# Tuning an antibody against translation initiation factor IF-1

The target is translation initiation factor IF-1 from Actinomycetes: MAKEGAIEVEGRIIEPLPNAMFRVELDNGHKVLAHISGKMRQHYIRILPEDRVVVELSPYDLTRGRIVYRYK

The starting binder is an antibody Fv: VH: EVQLVQSGAEVKKPGESLKISCRGSGYTFKVNLIGWVRQMPGKGLEWMGIIDLSNSDARYSPSFQGQVTISADKSINTAYLQWSSLKASDTAMYYCARLSLSYKYLTLSLQYWGQGTLVTVSS VL: DIQMTQSPSSLSASVGDRVTITCRASQSVGNALNWYQQKPGKTPKLLIYAASSLQSGVPSRFSGSGSGTDFTLTISSLQPEDFATYYCQQMVLPKGSSFGQGTKVEIK

A model of the two together, with the target as the first chain:
Amino acid sequence: MAKEGAIEVEGRIIEPLPNAMFRVELDNGHKVLAHISGKMRQHYIRILPEDRVVVELSPYDLTRGRIVYRYK
Amino acid sequence: EVQLVQSGAEVKKPGESLKISCRGSGYTFKVNLIGWVRQMPGKGLEWMGIIDLSNSDARYSPSFQGQVTISADKSINTAYLQWSSLKASDTAMYYCARLSLSYKYLTLSLQYWGQGTLVTVSS
Amino acid sequence: DIQMTQSPSSLSASVGDRVTITCRASQSVGNALNWYQQKPGKTPKLLIYAASSLQSGVPSRFSGSGSGTDFTLTISSLQPEDFATYYCQQMVLPKGSSFGQGTKVEIK
């Protein structure tokens, strides 16, 4: 669910990158760079290529975001 | 209906301070960014910077970094543009605009504009 | 910083003419390119977003094309109410946005 003022979008993981970052292809076809959220890190959620995720985009740089959810 | 209402015209002298406002109403949307645009008399549009009203994080165009202060009061959905010491060259129309997101293209545009605040700085 | 250069700076045309305004970016902006109309004494109005998408309420005689660095705004049949100045704007990143210098369209 989107928080007030947040932009949440869906995509799939293309590849992991250093420092807990991931390249994500959004459902609109755009690619963004996203960090895993602190809550997901606390729960040891492992992110793999092709996983479906929800990304919270930065309003100052829509090419960057934070992964806040992973679908089973 | 989305509306941006700006504070009234100002006539000031060089060296004076000024804070003008842009109050939004009539909307609920995912992006809450307000941009500021300057238009000097007879000239084109110039991008000044933006602010996210949700956290008051302001970002400036390089030409305006250090020249103005952009701020916000989220509780009244208002953005501000402020000068500590006005110059005659600050004479211009100042517009605020609310950014709109196109998710399909992942682009932003200025769909909603305030009516403008004319600032005249003369001795 | 991304500079936007419009051409021409001004033009005169007759009602019914096809008018073309170009905008060139100093580096690729993808499709993050918007067009605005400003009539004398009025606030700017969004015409085209994402290079080619027509904003709601804008007449279909307006169209946008291009991607990357070269963009075109076209008015297929100029009307008297189209007398205005037109601006392109890139918004790849919001803080680093910039406008072209504007193109004034006058009715001959």
């Amino acid at each position: 669910m989107a928080k007030e003022g947040a932009i949440e979008v869906e995509g799939r993981i293309i590849e992991p990158l250093p420092n807990a970052m991931f390249r994500v292809e959004l459902d609109n076809g755009h690619k963004v760079l996203a960090h895993i959220s602190g809550k997901m890190r606390q729960h040891y959620i492992r992110i793999l290529p092709e996983d479906r995720v929800v990304v919270e985009l930065s309003p100052y740089d829509l090419t960057r975001g934070r992964i806040v959810y992973r679908y089973k | 209906e989305v509306q941006l209402v700006q504070s009234g015209a100002e006539v000031k002298k060089p060296g004076e301070s000024l804070k003008i406002s842009c109050r939004g109403s009539g909307y609920t949307f995912k992006v809450n960014l307000i941009g500021w645009v300057r238009q000097m008399p007879g000239k084109g549009l110039e991008w000044m910077g933006i602010i996210d009203l949700s956290n008051s994080d302001a970002r400036y165009s390089p030409s305006f970094q250090g020249q103005v202060t952009i701020s916000a009061d989220k509780s009244i959905n208002t953005a501000y543009l402020q000068w500590s010491s006005l110059k005659a060259s600050d004479t211009a129309m100042y517009y605020c605009a609310r950014l709109s997101l196109s998710y399909k293209y992942l682009t932003l545009s200025l769909q909603y504009w305030g009516q403008g605040t004319l600032v005249t700085v003369s001795s | 910083d991304i500079q936007m250069t419009q051409s021409p700076s001004s033009l005169s045309a007759s009602v019914g003419d096809r008018v073309t305004i170009t905008c060139r970016a100093s580096q690729s902006v993808g499709n993050a390119l918007n067009w605005y109309q400003q009539k004398p004494g009025k606030t700017p109005k969004l015409l085209i977003y994402a290079a080619s998408s027509l904003q709601s309420g804008v007449p279909s005689r307006f169209s946008g094309s291009g991607s990357g660095t070269d963009f075109t705004l076209t008015i297929s049949s100029l009307q008297p109410e189209d007398f205005a100045t037109y601006y392109c704007q890139q918004m790849v990143l919001p803080k680093g946005s910039s406008f072209g210098q504007g193109t004034k369209v006058e009715i001959k």

Binder residues carry H: for the heavy chain or L: for the light chain, and target residues have no prefix. Numbering runs sequentially along each chain. Every structure and outcome here comes from computational prediction, and none has been measured.

The starting antibody covers a site made of strands and loops. Its CDR-H3 loop reaches Ile7, Val9 and His30 on the target's strands, along with loop residues Asn28 and Leu62. CDR-H1, CDR-H2 and CDR-L3 gather around the loop bearing Pro59, Tyr60 and Asp61. Each step mutates the working design, meaning the best so far, and is compared with it.

## Step 1

Q: What does L:Pro94→Ser do in CDR-L3?

A: It is predicted to improve binding. Proline rests against Tyr60, whereas serine forms a backbone-to-backbone hydrogen bond with it. A small residue free of proline's ring plausibly lets the main chains meet. H:Leu33, H:Asp52 and H:Asp57 stop packing against Tyr60, but L:Leu93 starts to, and H:Lys104 gains a backbone hydrogen bond to His30. Serine joins the working design.

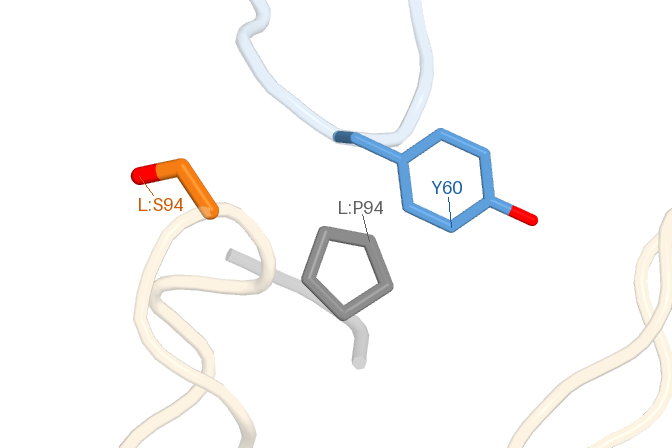
L:Pro94→Ser beside Tyr60, with the old binder laid onto the new pose, the old side chain gray, the new one orange and the target blue. The close-ups each come from a single predicted structure, whose polar contacts are dashed; the description keeps to bonds found in a majority of the models.

## Step 2

Q: How does H:Tyr105→Ile fare in CDR-H3?

A: This mutation is expected to hurt. Tyrosine only grazes His30, yet with isoleucine the complex cannot be modelled reliably. So faint a contact hardly explains the result, though isoleucine's branch next to the backbone may disturb the loop. Tyrosine stays.

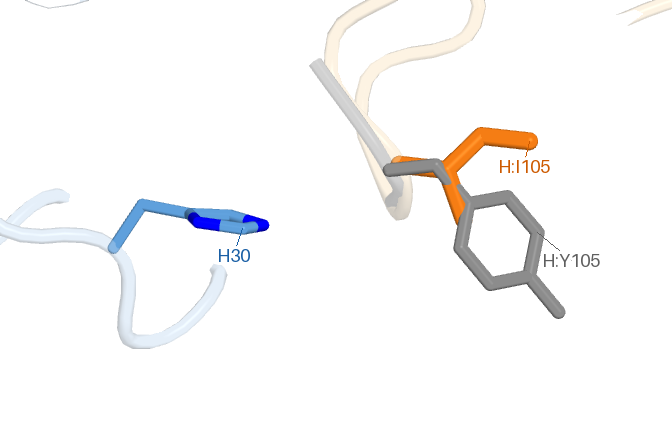
H:Tyr105→Ile next to His30.

## Step 3

Q: What about H:Lys104→Arg, one position earlier?

A: Predicted binding is about the same. Both residues are positively charged and make a backbone hydrogen bond to His30, which seems indifferent to the swap. The working design keeps lysine.

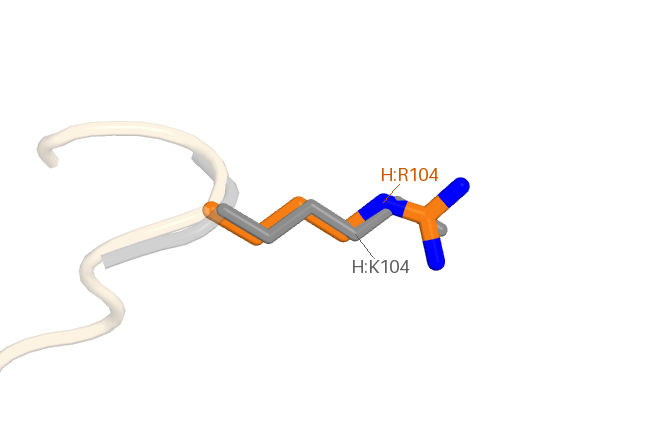
H:Lys104→Arg, with no target residue near enough to draw.

## Step 4

Q: What comes of H:Lys30→Phe in CDR-H1?

A: No real change is expected. Lysine brushes Gly5, Ala6 and Ile7, while phenylalanine lies against Met1 and Ala2. Chain ends are often mobile, so packing there may be worth little. The mutation is set aside.

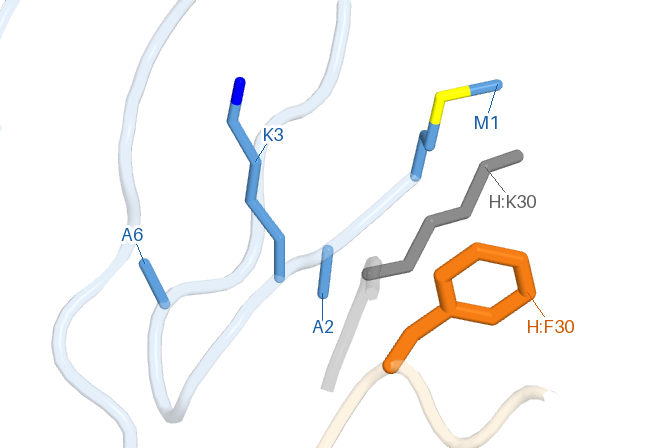
H:Lys30→Phe with Met1, Ala2, Lys3 and Ala6.

## Step 5

Q: How does CDR-H3 respond to H:Leu106→Phe?

A: The change is predicted to impair binding severely. Leucine sits against His30, and the phenylalanine variant has no dependable placement on the target. A broad, rigid ring may simply not fit the space here. Leucine is retained.

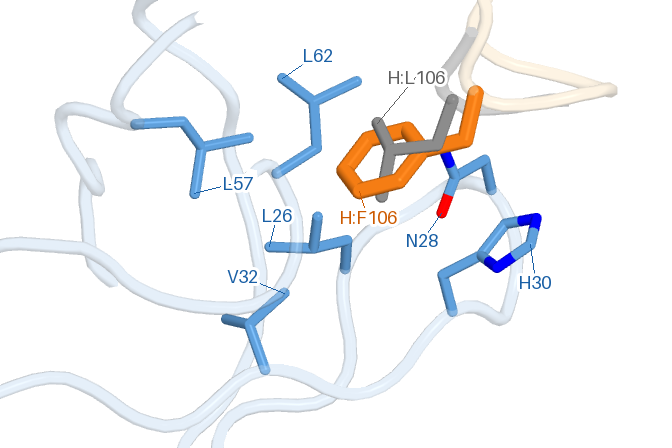
H:Leu106→Phe among Leu26, Asn28, His30, Val32, Leu57 and Leu62.

## Step 6

Q: What is the effect of L:Leu93→Tyr in CDR-L3?

A: It is expected to hurt. Leucine contacts Pro59 and Tyr60, but tyrosine leans on Asp61 instead, and neighboring L:Ser94 loses its backbone hydrogen bond with Tyr60. The larger side chain probably shifts the two loops out of alignment, and it is not kept.

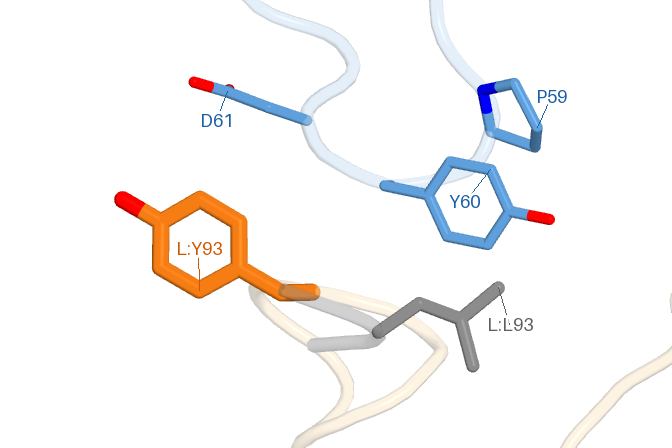
L:Leu93→Tyr near Pro59, Tyr60 and Asp61.

## Step 7

Q: What happens when H:Ile50→Val and H:Arg59→Thr enter CDR-H2 together?

A: The pair is predicted to impair binding. Isoleucine and arginine both press against Tyr60, and their shorter replacements scarcely reach it. Poorer packing around that ring is the likely cost, though neither mutation can be blamed alone. Both are dropped.

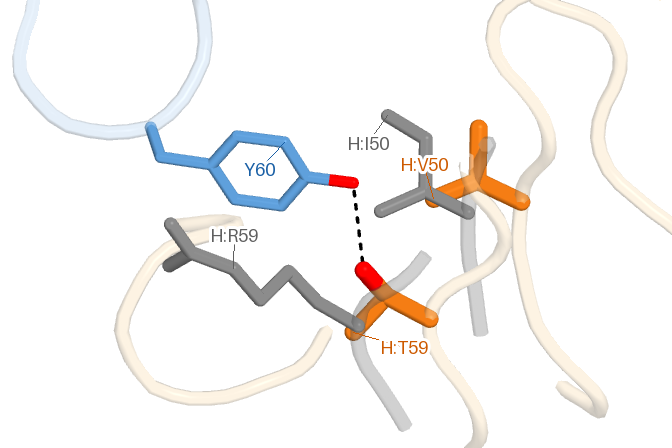
H:Ile50→Val and H:Arg59→Thr around Tyr60.

## Step 8

Q: What does H:Leu106→Met do in CDR-H3?

A: Methionine is expected to help. Where leucine packs only against His30, methionine also reaches Leu26, Asn28, Leu57 and Leu62. Its slender, flexible chain can apparently follow this largely hydrophobic surface in a way that branched leucine and rigid phenylalanine cannot. It is carried forward.

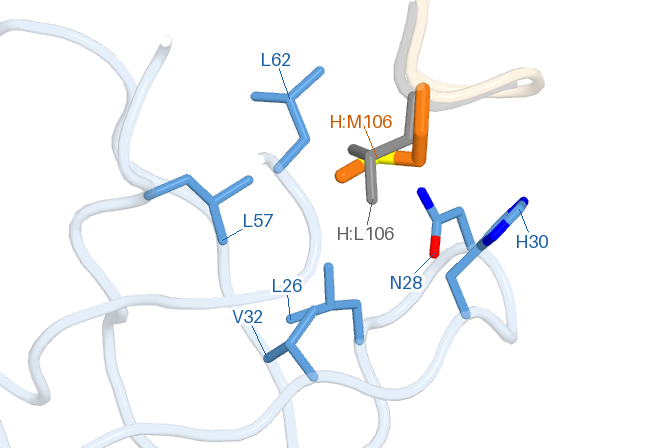
H:Leu106→Met among Leu26, Asn28, His30, Val32, Leu57 and Leu62.

## Step 9

Q: And H:Leu101→Phe, in the same loop?

A: Binding is predicted to improve. Leucine only skims Ile7 and Leu62, while phenylalanine settles against both. The ring likely closes a gap and shields these hydrophobic side chains from water. The working design takes it on.

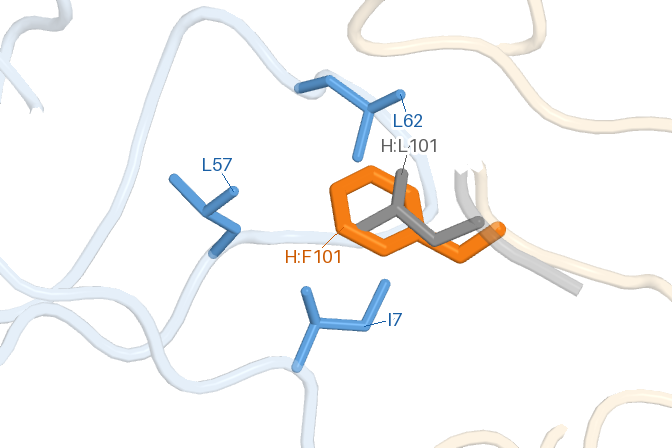
H:Leu101→Phe with Ile7, Leu57 and Leu62.

## Step 10

Q: How does H:Ser54→Asp fare in CDR-H2?

A: The prediction hardly moves. Serine has glancing contact with Glu4 and Gly5, and aspartate is equally peripheral beside Gly5 and Ala6. H:Asp57 loses its packing against Tyr60 at no evident cost. Serine remains.

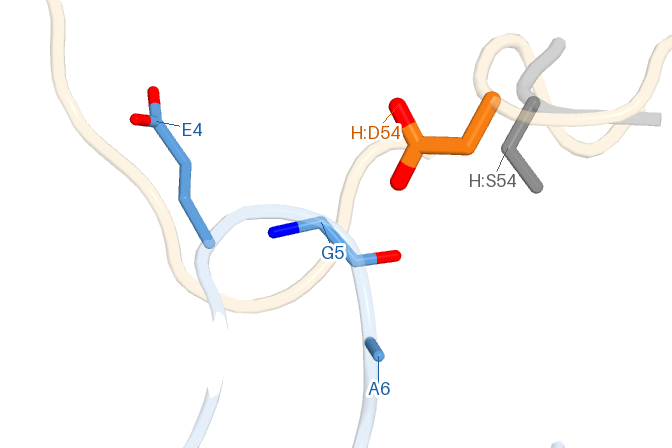
H:Ser54→Asp near Glu4, Gly5 and Ala6.

## Step 11

Q: What follows from H:Phe29→Met in CDR-H1 plus H:Arg59→Lys in CDR-H2?

A: Together they are expected to be neutral. Phenylalanine lightly touches Glu4 and Gly5, and methionine makes no lasting contact. Lysine preserves arginine's packing against Tyr60, although H:Asp57 loses its own. Set beside step 7, this hints that reach matters at H:59. Neither mutation is adopted.

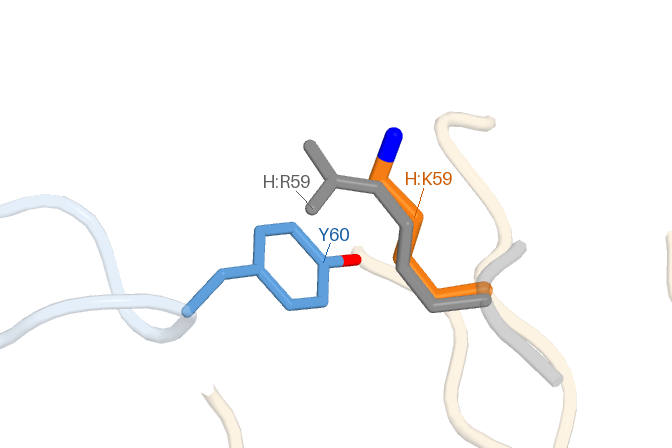
H:Arg59→Lys beside Tyr60.

## Step 12

Q: What does L:Leu93→Met do in CDR-L3?

A: It leaves predicted binding essentially unchanged. Methionine lies against Tyr60 as leucine does, so either nonaromatic hydrophobic chain seems to serve. Leucine stays.

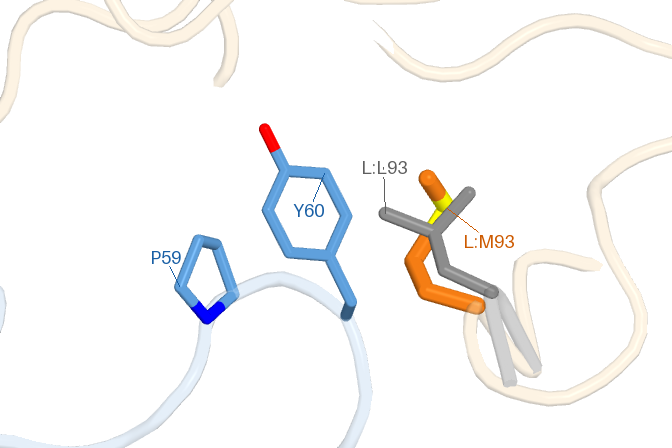
L:Leu93→Met with Pro59 and Tyr60.

## Step 13

Q: How does CDR-H2 respond to H:Asp57→Pro?

A: It is expected neither to help nor to hurt. Aspartate packs against Tyr60 and makes a backbone hydrogen bond to it, whereas proline retains only a faint touch. Those contacts appear dispensable, but with nothing gained the working design keeps aspartate.

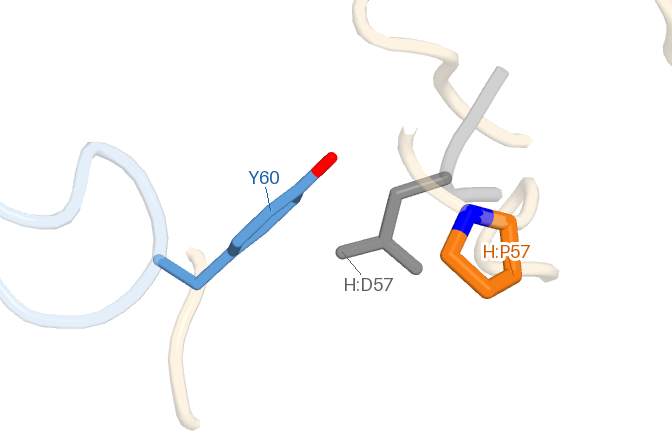
H:Asp57→Pro next to Tyr60.

## Step 14

Q: What happens with H:Lys104→Phe and H:Leu108→Trp together in CDR-H3?

A: The combination is predicted to improve binding. Lysine by now only brushes Asn28 and His30, and phenylalanine restores the backbone hydrogen bond to His30. Tryptophan keeps leucine's contact with Leu62, extends to Ile7 and Pro59, and hydrogen bonds to the Pro59 backbone. Its broad ring and NH donor seem well matched to a hydrophobic patch with a carbonyl at its edge.

Elsewhere, H:Val31 gains packing with Ala6 and H:Leu33 with Tyr60, while H:Asp52 gains a backbone hydrogen bond to Tyr60 and H:Lys30 loses one with Ala6. Both mutations are carried forward, and their contributions cannot be separated.

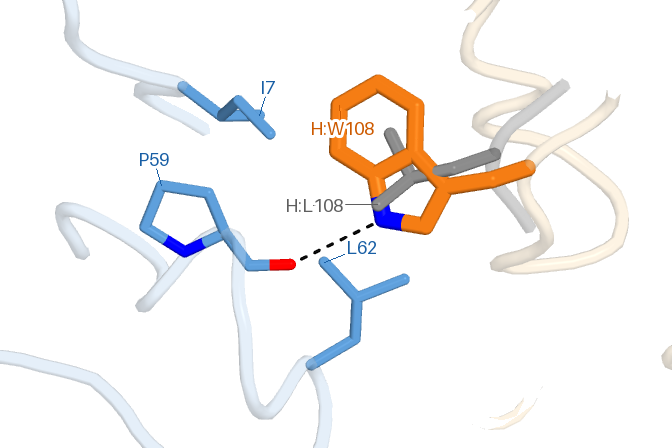
H:Leu108→Trp with Ile7, Pro59 and Leu62.

## Step 15

Q: What does H:Ser54→Asp do in CDR-H2 of this working design?

A: Again, no appreciable change is predicted. Serine just grazes Gly5, while aspartate packs against Glu4 and Gly5 and hydrogen bonds to the Gly5 backbone. It also brings its negative charge close to that of Glu4, which may cancel the benefit. Serine is kept.

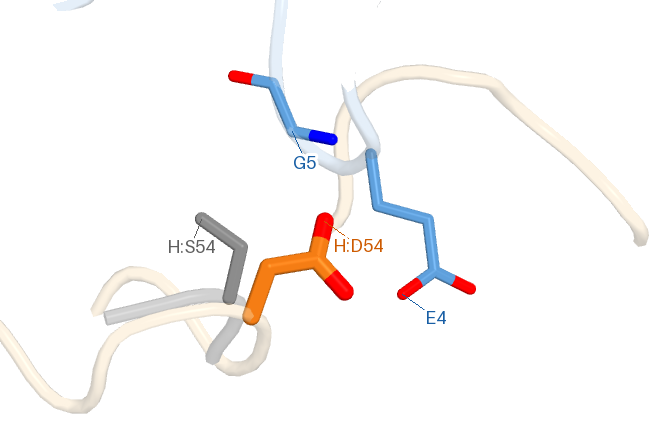
H:Ser54→Asp beside Glu4 and Gly5.

## Step 16

Q: What if H:Leu53→Met accompanies H:Ser54→Asp?

A: Predicted binding stays about level. Neither leucine nor methionine holds a steady contact with the target. Aspartate skims Glu4 and Gly5, adding little to serine's brush with Gly5, and H:Val31 loses its packing against Ala6. The pair is left out.

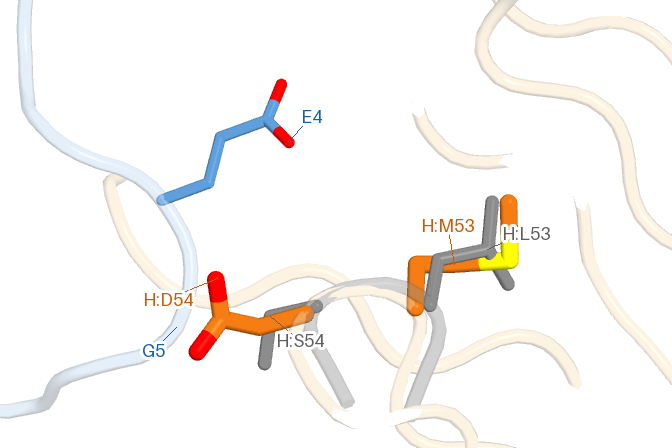
H:Leu53→Met and H:Ser54→Asp with Glu4 and Gly5.

## Step 17

Q: How does L:Ser94→Leu fare in CDR-L3?

A: Leucine is expected to hurt. Serine contacts Asp61 and shares a backbone hydrogen bond with Tyr60, but leucine merely rests on Tyr60, as proline does in the starting design. Packing is also lost between L:Leu93 and Tyr60 and between H:Val31 and Ala6. Leucine has the same backbone groups as serine, so its bulk probably keeps the main chains apart. Serine stays.

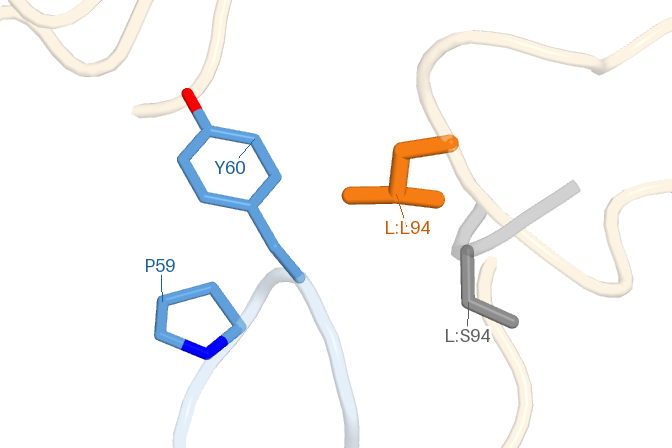
L:Ser94→Leu near Pro59 and Tyr60, with the old binder laid onto the new pose.

## Step 18

Q: What is the effect of H:Tyr105→Leu in CDR-H3?

A: Little difference is expected. Both side chains only graze His30, and H:Phe104 picks up packing against Asn28. The contrast with isoleucine in step 2 suggests that the position of the branch matters more than the ring, although the surrounding loop has changed since then. Tyrosine is retained.

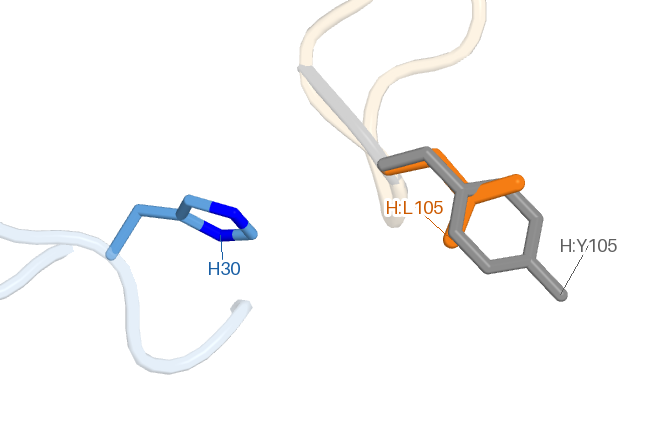
H:Tyr105→Leu next to His30.

## The resulting design

The best design overall is the one from step 14: VH: EVQLVQSGAEVKKPGESLKISCRGSGYTFKVNLIGWVRQMPGKGLEWMGIIDLSNSDARYSPSFQGQVTISADKSINTAYLQWSSLKASDTAMYYCARLSFSYFYMTWSLQYWGQGTLVTVSS VL: DIQMTQSPSSLSASVGDRVTITCRASQSVGNALNWYQQKPGKTPKLLIYAASSLQSGVPSRFSGSGSGTDFTLTISSLQPEDFATYYCQQMVLSKGSSFGQGTKVEIK

It carries L:Pro94→Ser, H:Leu101→Phe, H:Lys104→Phe, H:Leu106→Met and H:Leu108→Trp. Together these are predicted to improve binding greatly over the start, and the interface is modelled with confidence.

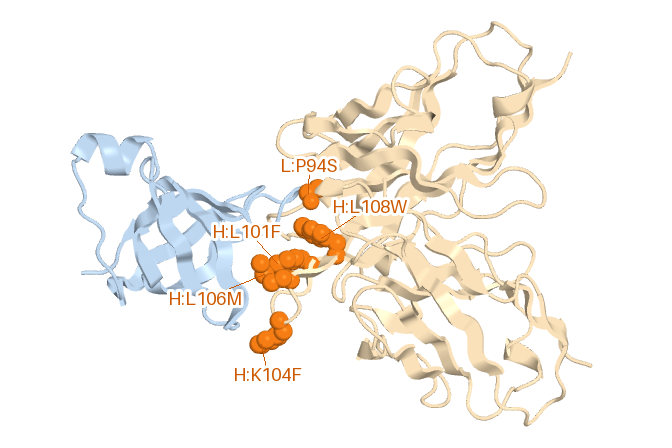
The whole final complex, with the target pale blue, the binder pale orange and the side chains that differ from the start as orange spheres.

## What IF-1 wants from a binder

The predictions favor a CDR-H3 that covers the hydrophobic surface of Ile7, Leu26, Leu57 and Leu62 with well-fitted shapes: an aromatic ring at H:101 and flexible methionine at H:106. Tryptophan at H:108 and phenylalanine at H:104 are favored as a pair. H:Tyr103, which is never varied, lies against Val9 and hydrogen bonds to the backbone of Asp27 and Asn28.

Tyr60 is the other center of the interface. Here the predictions favor a small residue such as serine at L:94, permitting a backbone hydrogen bond, and leucine or methionine at L:93. They also favor side chains long enough to reach the ring, with isoleucine at H:50 and arginine or lysine at H:59.

The choices predicted to impair binding are phenylalanine at H:106 above all, along with isoleucine at H:105, tyrosine at L:93, leucine at L:94, and shortening H:50 and H:59 together. Extra contacts from H:30 or H:54 to the target's N-terminal stretch bring no expected gain.